The starting design is an antibody Fv directed at a DUF2007 domain-containing protein from Cyanobacteriota.

Target: MKYFVCNDQLPLAVYREVAAHLSQIDGVATDVLPQTSNTFAYTQSQVGGLEIEIADPASEASTQVEKILAYYSDRFGPWERQST

Starting design: VH: QVQLVQSGAEVKKPGASVKVSCKASGYKFKFFNISWVRQAPGQGIEWMGWISPSSGFPNYAQKVQGRVTMTTDRSTSTAYMDLRSLRSDDTAVYYCARFTFSFFHDDYDHNGKDVWGQGTTVTVSS VL: DVVMTQSPLSLPVTLGQPASISCRSSQSVDEDDPFNYLNWFQQRPGQSPRRLIYKDSNRDSGVPDRFSGSGSGTDFTLKISRVEAEDVGFYYCMQIGPTLKTFGGGTKVEIK

The predicted pose of the binder on its target:
């Protein structure tokens, strides 16, 4: 299971902290998306975001991911989500 | 079975660098962090840092910040720790490890088992 | 970074008697921060460390019930209710947070 989350209230340092929390859950891989690029500022709208992949969606990893995401949303407002 | 196999012992002079490898097998490398610790002779264990294979982001202990680089190669399931500007007090056994952590209080974590590499002795002497 | 201070550094004990090891962190583990906790490890000579206690007070699988962990905030304690000969070795606390992890300096437990 792979999806993206973003929250425009989060500074990049907080994205990196969230990624660090999530990646320490067994079976969770994360990647922090670039905020912007000078070359593509005109042609692509790029929003800082977090790619999350869970090896086994039926495992406890999914529940732990949602707990961590909820902790940050309680402090910084809701996550926007996209499935792929 | 889950295994971490490290590169062999190294003898270095002060000011040199050392790169220790840690090859993982028996699990999906992308989904688990690799930690590095060291233990000097007769001393306690010191945490050096960790890296996520998926994000490529390391986190370093302050004591080694600026002198260490941790990397991974997902195609070979191998983690690397490169320590530069070596000093005699860097003489230690260096371990890679895959630790099992849980971040929520009151959650039971009975599913994982820590896995340690066999250790790599690095000796820094003039 | 968090500094973990263990005491005592050396703990000679009599078989069958209790032993207590303390660990103090330089930063409080806030009760409102679910991501910070403390583990305890045992290391026998020539061996890799073995986890004894996770998340402050939970015994790992196969750990005898004579081992117990307690504490909060900056102060944590590992107790051995009745020391056995097999309990000789080094003991470490480890603070675990989202990006920071720190071992204490270790306590050598030996039979006097």
């Amino acid at each position: 299971m792979k999806y993206f989350v973003c929250n425009d209230q989060l500074p990049l340092a907080v994205y990196r902290e969230v990624a660090a929390h999530l990646s320490q859950i067994d079976g969770v891989a994360t990647d922090v998306l670039p905020q912007t690029s000078n070359t593509f500022a005109y042609t692509q709208s790029q929003v800082g975001g977090l790619e999350i992949e869970i090896a086994d969606p039926a495992s406890e990893a999914s529940t732990q991911v949602e707990k961590i995401l909820a902790y940050y949303s309680d402090r910084f407002g809701p996550w926007e989500r996209q499935s792929t | 079975q889950v295994q971490l196999v490290q590169s062999g012992a190294e003898v270095k002079k002060p000011g040199a660098s050392v790169k220790v490898s840690c090859k993982a097998s028996g699990y999906k490398f992308k989904f688990f962090n690799i930690s590095w610790v060291r233990q000097a002779p007769g001393q306690g264990i010191e945490w050096m840092g960790w890296i996520s294979p998926s994000s490529g982001f390391p986190n370093y202990a302050q004591k080694v910040q600026g002198r260490v680089t941790m990397t991974t190669d997902r195609s070979t399931s191998t983690a690397y720790m490169d320590l530069r500007s070596l000093r005699s007090d860097d003489t230690a056994v260096y371990y890679c490890a895959r630790f099992t952590f849980s971040f929520f209080h009151d959650d039971y974590d009975h599913n994982g088992k820590d896995v340690w590499g066999q250790g790599t002795t690095v000796t820094v002497s003039s | 970074d968090v500094v973990m201070t263990q005491s005592p550094l050396s703990l000679p004990v009599t078989l069958g008697q209790p032993a207590s090891i303390s660990c103090r962190s330089s930063q409080s583990v806030d009760e409102d921060d679910p991501f910070n906790y403390l583990n305890w490890f045992q290391q026998r000579p020539g061996q890799s460390p073995r986890r004894l206690i996770y998340k402050d007070s939970n015994r790992d699988s196969g750990v005898p019930d004579r081992f117990s962990g307690s504490g909060s905030g900056t102060d944590f304690t590992l107790k051995i209710s009745r020391v056995e000969a097999e309990d000789v070795g080094f003991y470490y606390c480890m603070q675990i947070g989202p990006t920071l992890k720190t071992f204490g300096g270790g306590t050598k437990v030996e039979i006097k």

All structures here are predictions, and every effect on binding is estimated from their computed interfaces rather than measured. Residues are numbered sequentially along each chain. HC and LC mark the binder's heavy and light chains, and unlabelled residues belong to the target.

CDR-H1 and CDR-H2 lie along the target strand V28–V32, with HC F31 reaching across to E53 and A55. HC W50, CDR-H3 and the LC loops cover the helices bearing H21, Q24 and I68. Each candidate is made from, and compared with, the best design so far, called the reference.

## Candidate 1

HC K30→V replaces a lysine that rests on A29 and forms a salt bridge with E53. LC D32→W changes a residue with no steady target contact. The candidate underperforms the reference in silico. The valine only grazes A29, and the tryptophan finds no partner. Losing the charge pair is the likely cost, though the mutations are not separated.

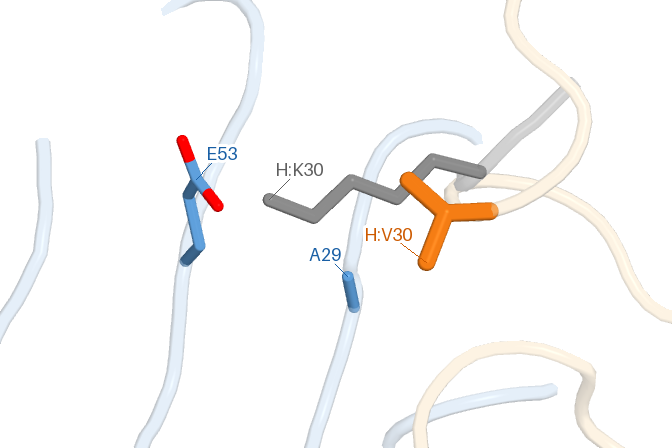
HC K30→V beside target A29 and E53, with the old side chain gray, the new one orange and the target blue. These views use one predicted model apiece and draw its polar contacts as dashes; the discussion ignores those that don't recur across predictions.

## Candidate 2

HC F101→I, HC S102→G and HC F103→L remodel CDR-H3. The first position brushes Q24, the second makes no steady contact, and the third packs against Q24. This combination outperforms the reference in silico and replaces it. HC I101 skims Q24–D26, HC L103 moves onto Q64, and LC G97 gains a backbone hydrogen bond to Q24, although HC F104 leaves K67 and I68. A slimmer, more flexible loop may settle more easily here.

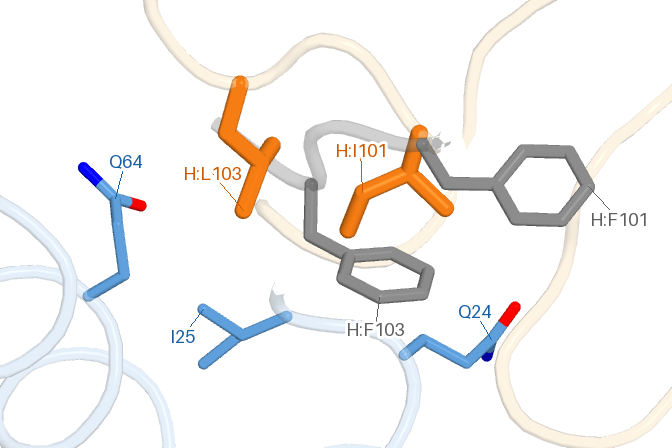
HC F103→L and HC F101→I near target Q24, I25 and Q64, with the old binder laid onto the new pose.

## Candidate 3

HC F31→M removes the ring covering G27–A29, E53 and A55. HC S54→L removes a serine that touches A29 and hydrogen-bonds to the T30 backbone. In silico, the pair underperforms by a wide margin. The pose shifts: leucine takes over the ring's patch, methionine moves toward D56, and the HC K30 salt bridge breaks. Filling the same surface from another position apparently cannot preserve the arrangement.

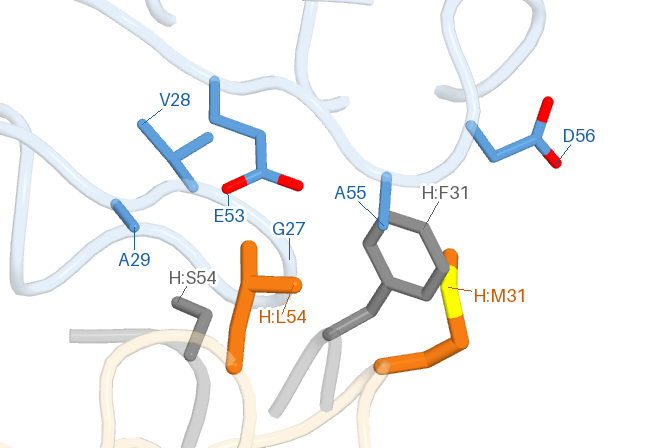
HC F31→M and HC S54→L by target G27–A29, E53, A55 and D56, with the old binder laid onto the new pose.

## Candidate 4

HC I101→P and LC D33→W alter light contacts, with Q24–D26 and Y71 respectively. The candidate greatly underperforms in silico. Proline packs against Q24 and D26, and tryptophan against H21 and Y71, but HC N33 loses its hydrogen bond to S23. Proline's rigidity or tryptophan's bulk may disturb the neighbouring polar fit.

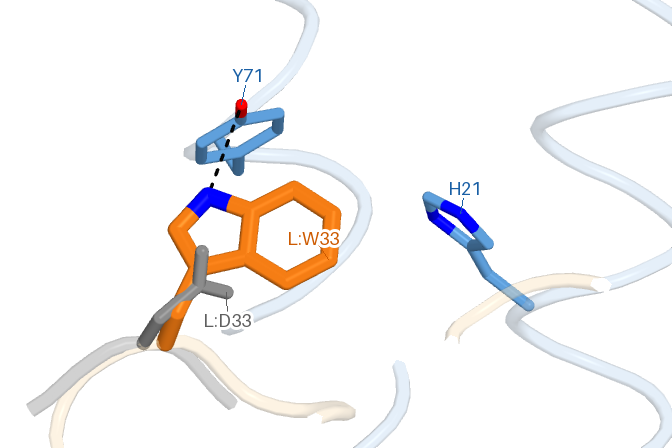
LC D33→W with target H21 and Y71.

## Candidate 5

HC N33→K replaces the asparagine that sits against S23 and hydrogen-bonds to it, while HC D107→Y changes a position without steady contact. Together they underperform badly in silico. No reliable pose emerges, so contacts cannot be read. Plausibly, a long, charged lysine does not fit where a short amide does.

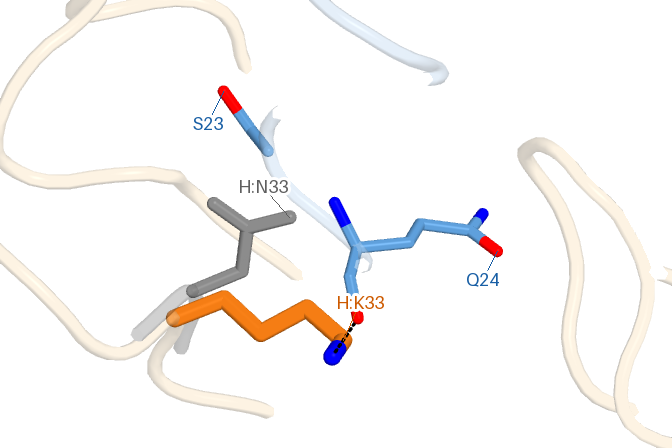
HC N33→K with target S23 and Q24.

## Candidate 6

HC F31→Y adds a hydroxyl to the ring over A29 and E53. HC T100→V changes a contact with D26, and HC F104→Y one with I25, E60 and Q64. The result is a large underperformance in silico. HC Y31 keeps its packing and adds a hydrogen bond to E53, HC V100 draws away from D26, and HC Y104 shifts toward K67. These modest changes do not clearly explain the drop.

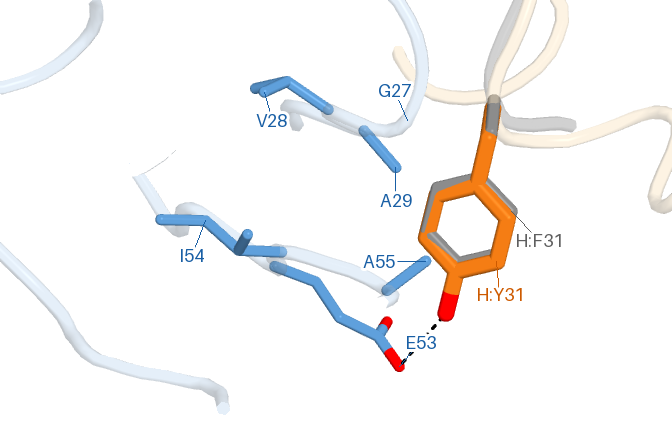
HC F31→Y among target G27–A29 and E53–A55.

## Candidate 7

LC F35→T replaces a ring lying against H21 and I68. This single mutation outperforms the reference in silico and is carried forward. Threonine hydrogen-bonds to H21 and packs against it and Q24, while LC D33 also closes on H21. The histidine seems better served by a small polar partner than by an aromatic cover.

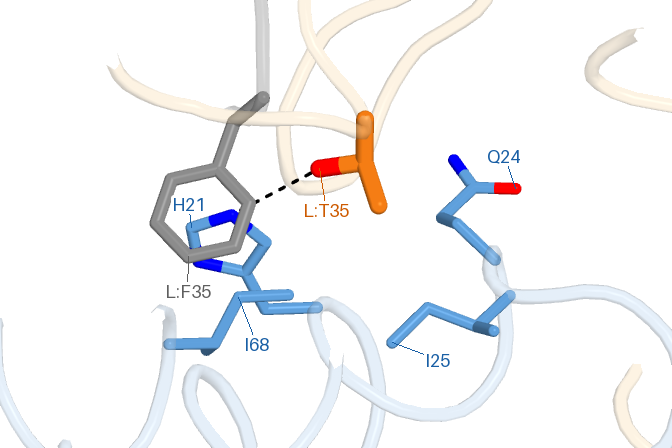
LC F35→T near target H21, Q24, I25 and I68, with the old binder laid onto the new pose.

## Candidate 8

HC S55→D changes a residue whose backbone pairs with that of T30, and HC D106→T one with no steady contact. The candidate falls far short, underperforming in silico. The backbone bond disappears, aspartate merely grazes T30 and D31, and HC F57 leaves V32. Repulsion from the acidic D31 is a likely cause.

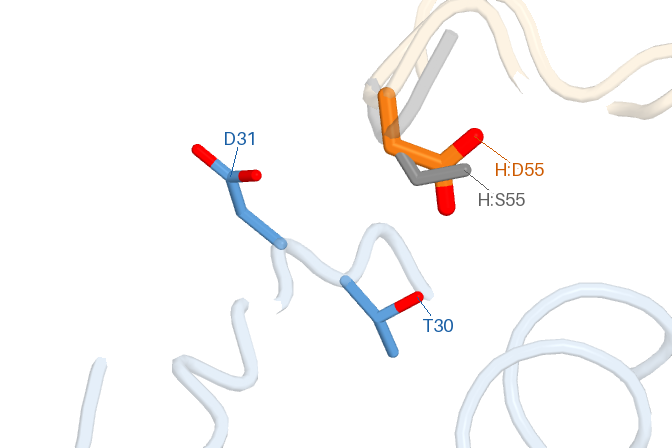
HC S55→D with target T30 and D31.

## Candidate 9

LC G97→R puts a long, charged side chain on a glycine whose backbone hydrogen-bonds to Q24. It underperforms in silico. That bond is lost, and LC D33, LC P34 and LC T35 lose packing on H21, Q64 and Q24 respectively. Arginine appears to unsettle the neighbouring loop while gaining no partner.

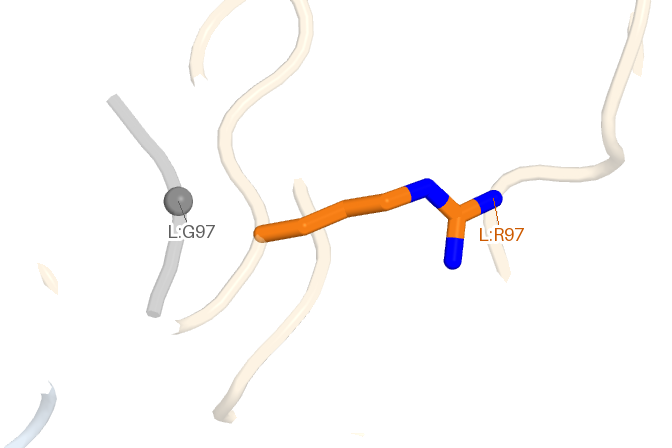
LC G97→R, with no target residue close enough to be drawn.

## Candidate 10

LC G97→L revisits that glycine. LC T99→V changes a light contact with E17, A20 and Q24, and LC L100→Y a position without steady contact. In silico the candidate roughly matches the reference, which stays. Leucine keeps the backbone bond to Q24, valine rests on E17, and tyrosine brushes Q24. Keeping that bond seems to matter more than keeping glycine.

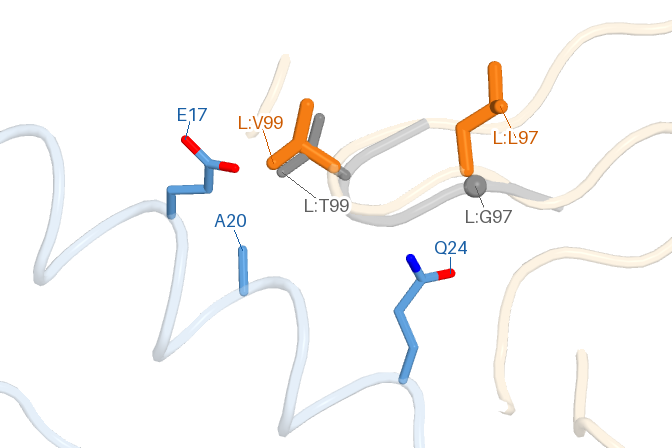
LC T99→V and LC G97→L near target E17, A20 and Q24.

## Candidate 11

HC S54→Q lengthens the serine at A29 and T30. LC P98→K removes a proline lying on H21, and LC T99→P alters the light contact beside it. The trio underperforms severely in silico. The complex has no dependable pose. Moving a proline could reshape CDR-L3, and glutamine could crowd the strand, but neither effect is isolated.

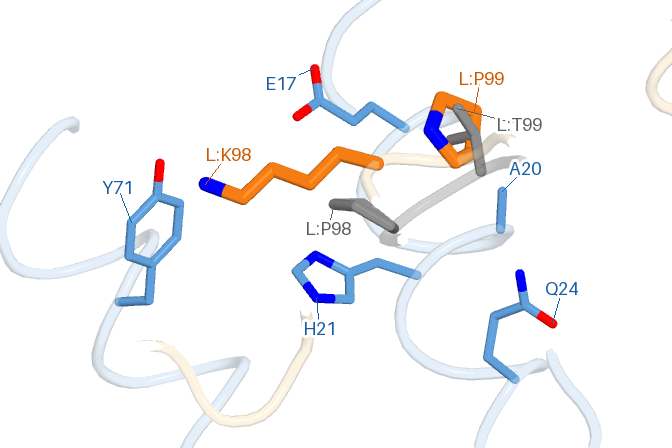
LC P98→K and LC T99→P near target E17, A20, H21, Q24 and Y71, with the variant laid onto the earlier pose.

## Candidate 12

HC F31→I swaps the ring over A29 and E53 for a branched side chain, and HC T100→I replaces the threonine against D26. Here the design heavily underperforms in silico. Its placement is too uncertain to assign contacts. Isoleucine may cover the ring's patch poorly, and it offers D26 no polar group.

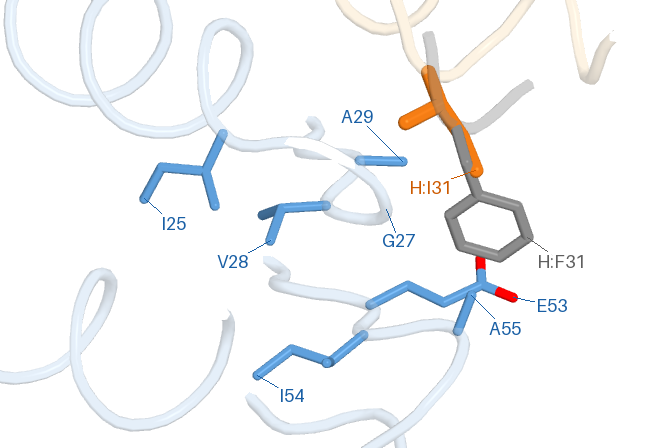
HC F31→I among target I25, G27–A29 and E53–A55.

## Candidate 13

HC F31→M again replaces the ring, whose backbone bonds to G27. HC S55→N changes the partner of T30, and HC N111→Y a faint contact with D26. The candidate underperforms in silico. Asparagine keeps the T30 backbone pairing and adds a hydrogen bond, and tyrosine covers D26 and G27. However, methionine loses the G27 bond, HC N33 leaves S23, and HC D107 approaches the like-charged D26. These costs probably outweigh the gains.

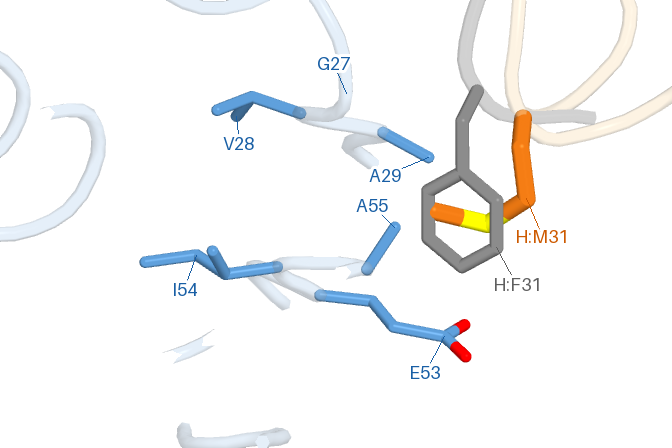
HC F31→M among target G27–A29 and E53–A55.

## Candidate 14

HC F57→N removes a ring packed against R16 and V32, and HC L103→I changes a residue now just brushing E60. In silico, this pair underperforms sharply. No trustworthy pose is found. The ring is the likelier loss, since asparagine cannot supply its broad nonpolar face.

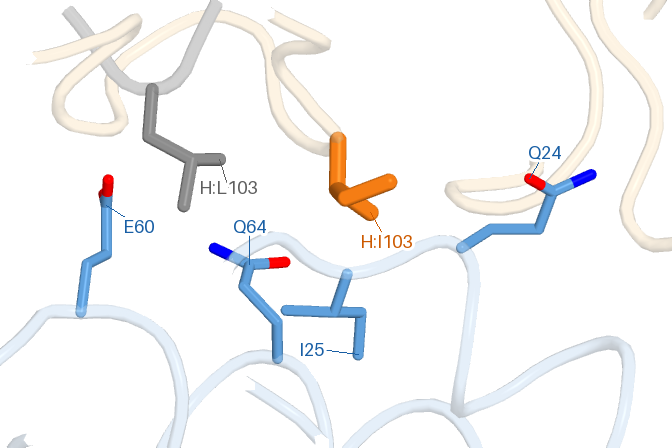
HC L103→I near target Q24, I25, E60 and Q64, with the variant laid onto the earlier pose.

## Candidate 15

HC F104→E and HC Y108→R put charges in place of CDR-H3 aromatics that have no steady target contact in this reference. The candidate outperforms it in silico and becomes the new reference. Neither new residue holds a contact, though HC I101 now packs against I25. The contacts explain little, and an indirect effect on loop shape is possible.

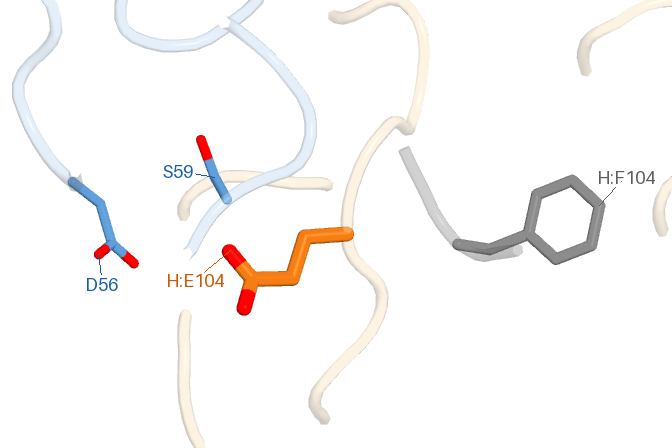
HC F104→E with target D56 and S59, the old binder laid onto the new pose.

## Candidate 16

HC S54→N and HC S55→D change the serines bonded to the T30 backbone, and LC I96→P alters a faint contact with Q24. The set underperforms by a large margin in silico. Asparagine keeps its contacts and proline still grazes Q24, but aspartate again loses the backbone pairing, and HC W50 leaves Q24. This repeat strengthens the suspicion against an acid beside D31.

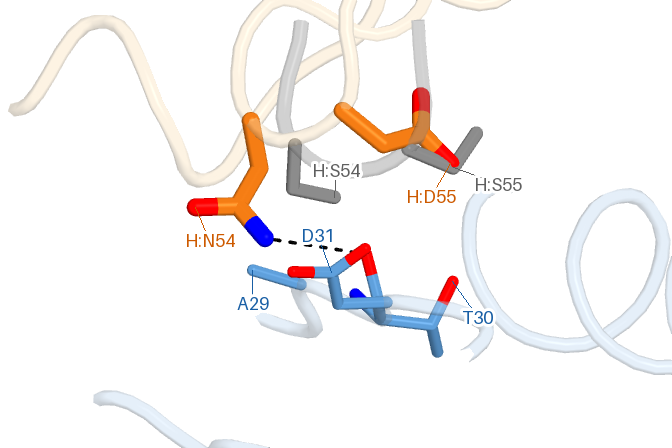
HC S54→N and HC S55→D along target A29, T30 and D31.

## What the predictions favor

The best design is candidate 15, which carries HC F101→I, HC S102→G, HC F103→L, HC F104→E, HC Y108→R and LC F35→T. It far outperforms the start in silico, with a confidently predicted interface.

Final design: VH: QVQLVQSGAEVKKPGASVKVSCKASGYKFKFFNISWVRQAPGQGIEWMGWISPSSGFPNYAQKVQGRVTMTTDRSTSTAYMDLRSLRSDDTAVYYCARFTIGLEHDDRDHNGKDVWGQGTTVTVSS VL: DVVMTQSPLSLPVTLGQPASISCRSSQSVDEDDPTNYLNWFQQRPGQSPRRLIYKDSNRDSGVPDRFSGSGSGTDFTLKISRVEAEDVGFYYCMQIGPTLKTFGGGTKVEIK

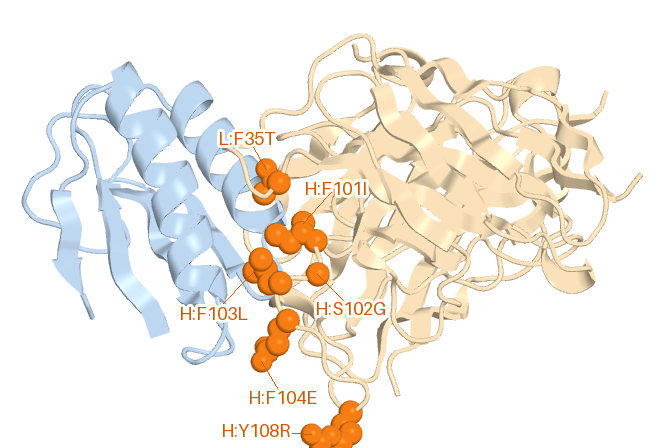
The whole final complex, target pale blue and binder pale orange, with side chains that differ from the start as orange spheres.

Along the target's strand, the predictions favor phenylalanines at HC F31 over G27–A29 and at HC F57 against R16 and V32, a positive HC K30 for E53, and small, neutral HC S54 and HC S55 at T30. Every candidate changing these underperforms in silico, although always with several mutations at once.

On the helix, they favor short polar partners: HC N33 for S23 and LC T35 for H21. Q24 takes packing from HC W50 and hydrogen bonds from LC K101 and the backbones of LC G97 and LC P98. D26 pairs with the backbone of a slim CDR-H3, from HC I101 to HC L103.

The predictions disfavor an acid facing D31, arginine in place of LC G97, and added packing that comes at the expense of the hydrogen bonds to S23, G27 or T30.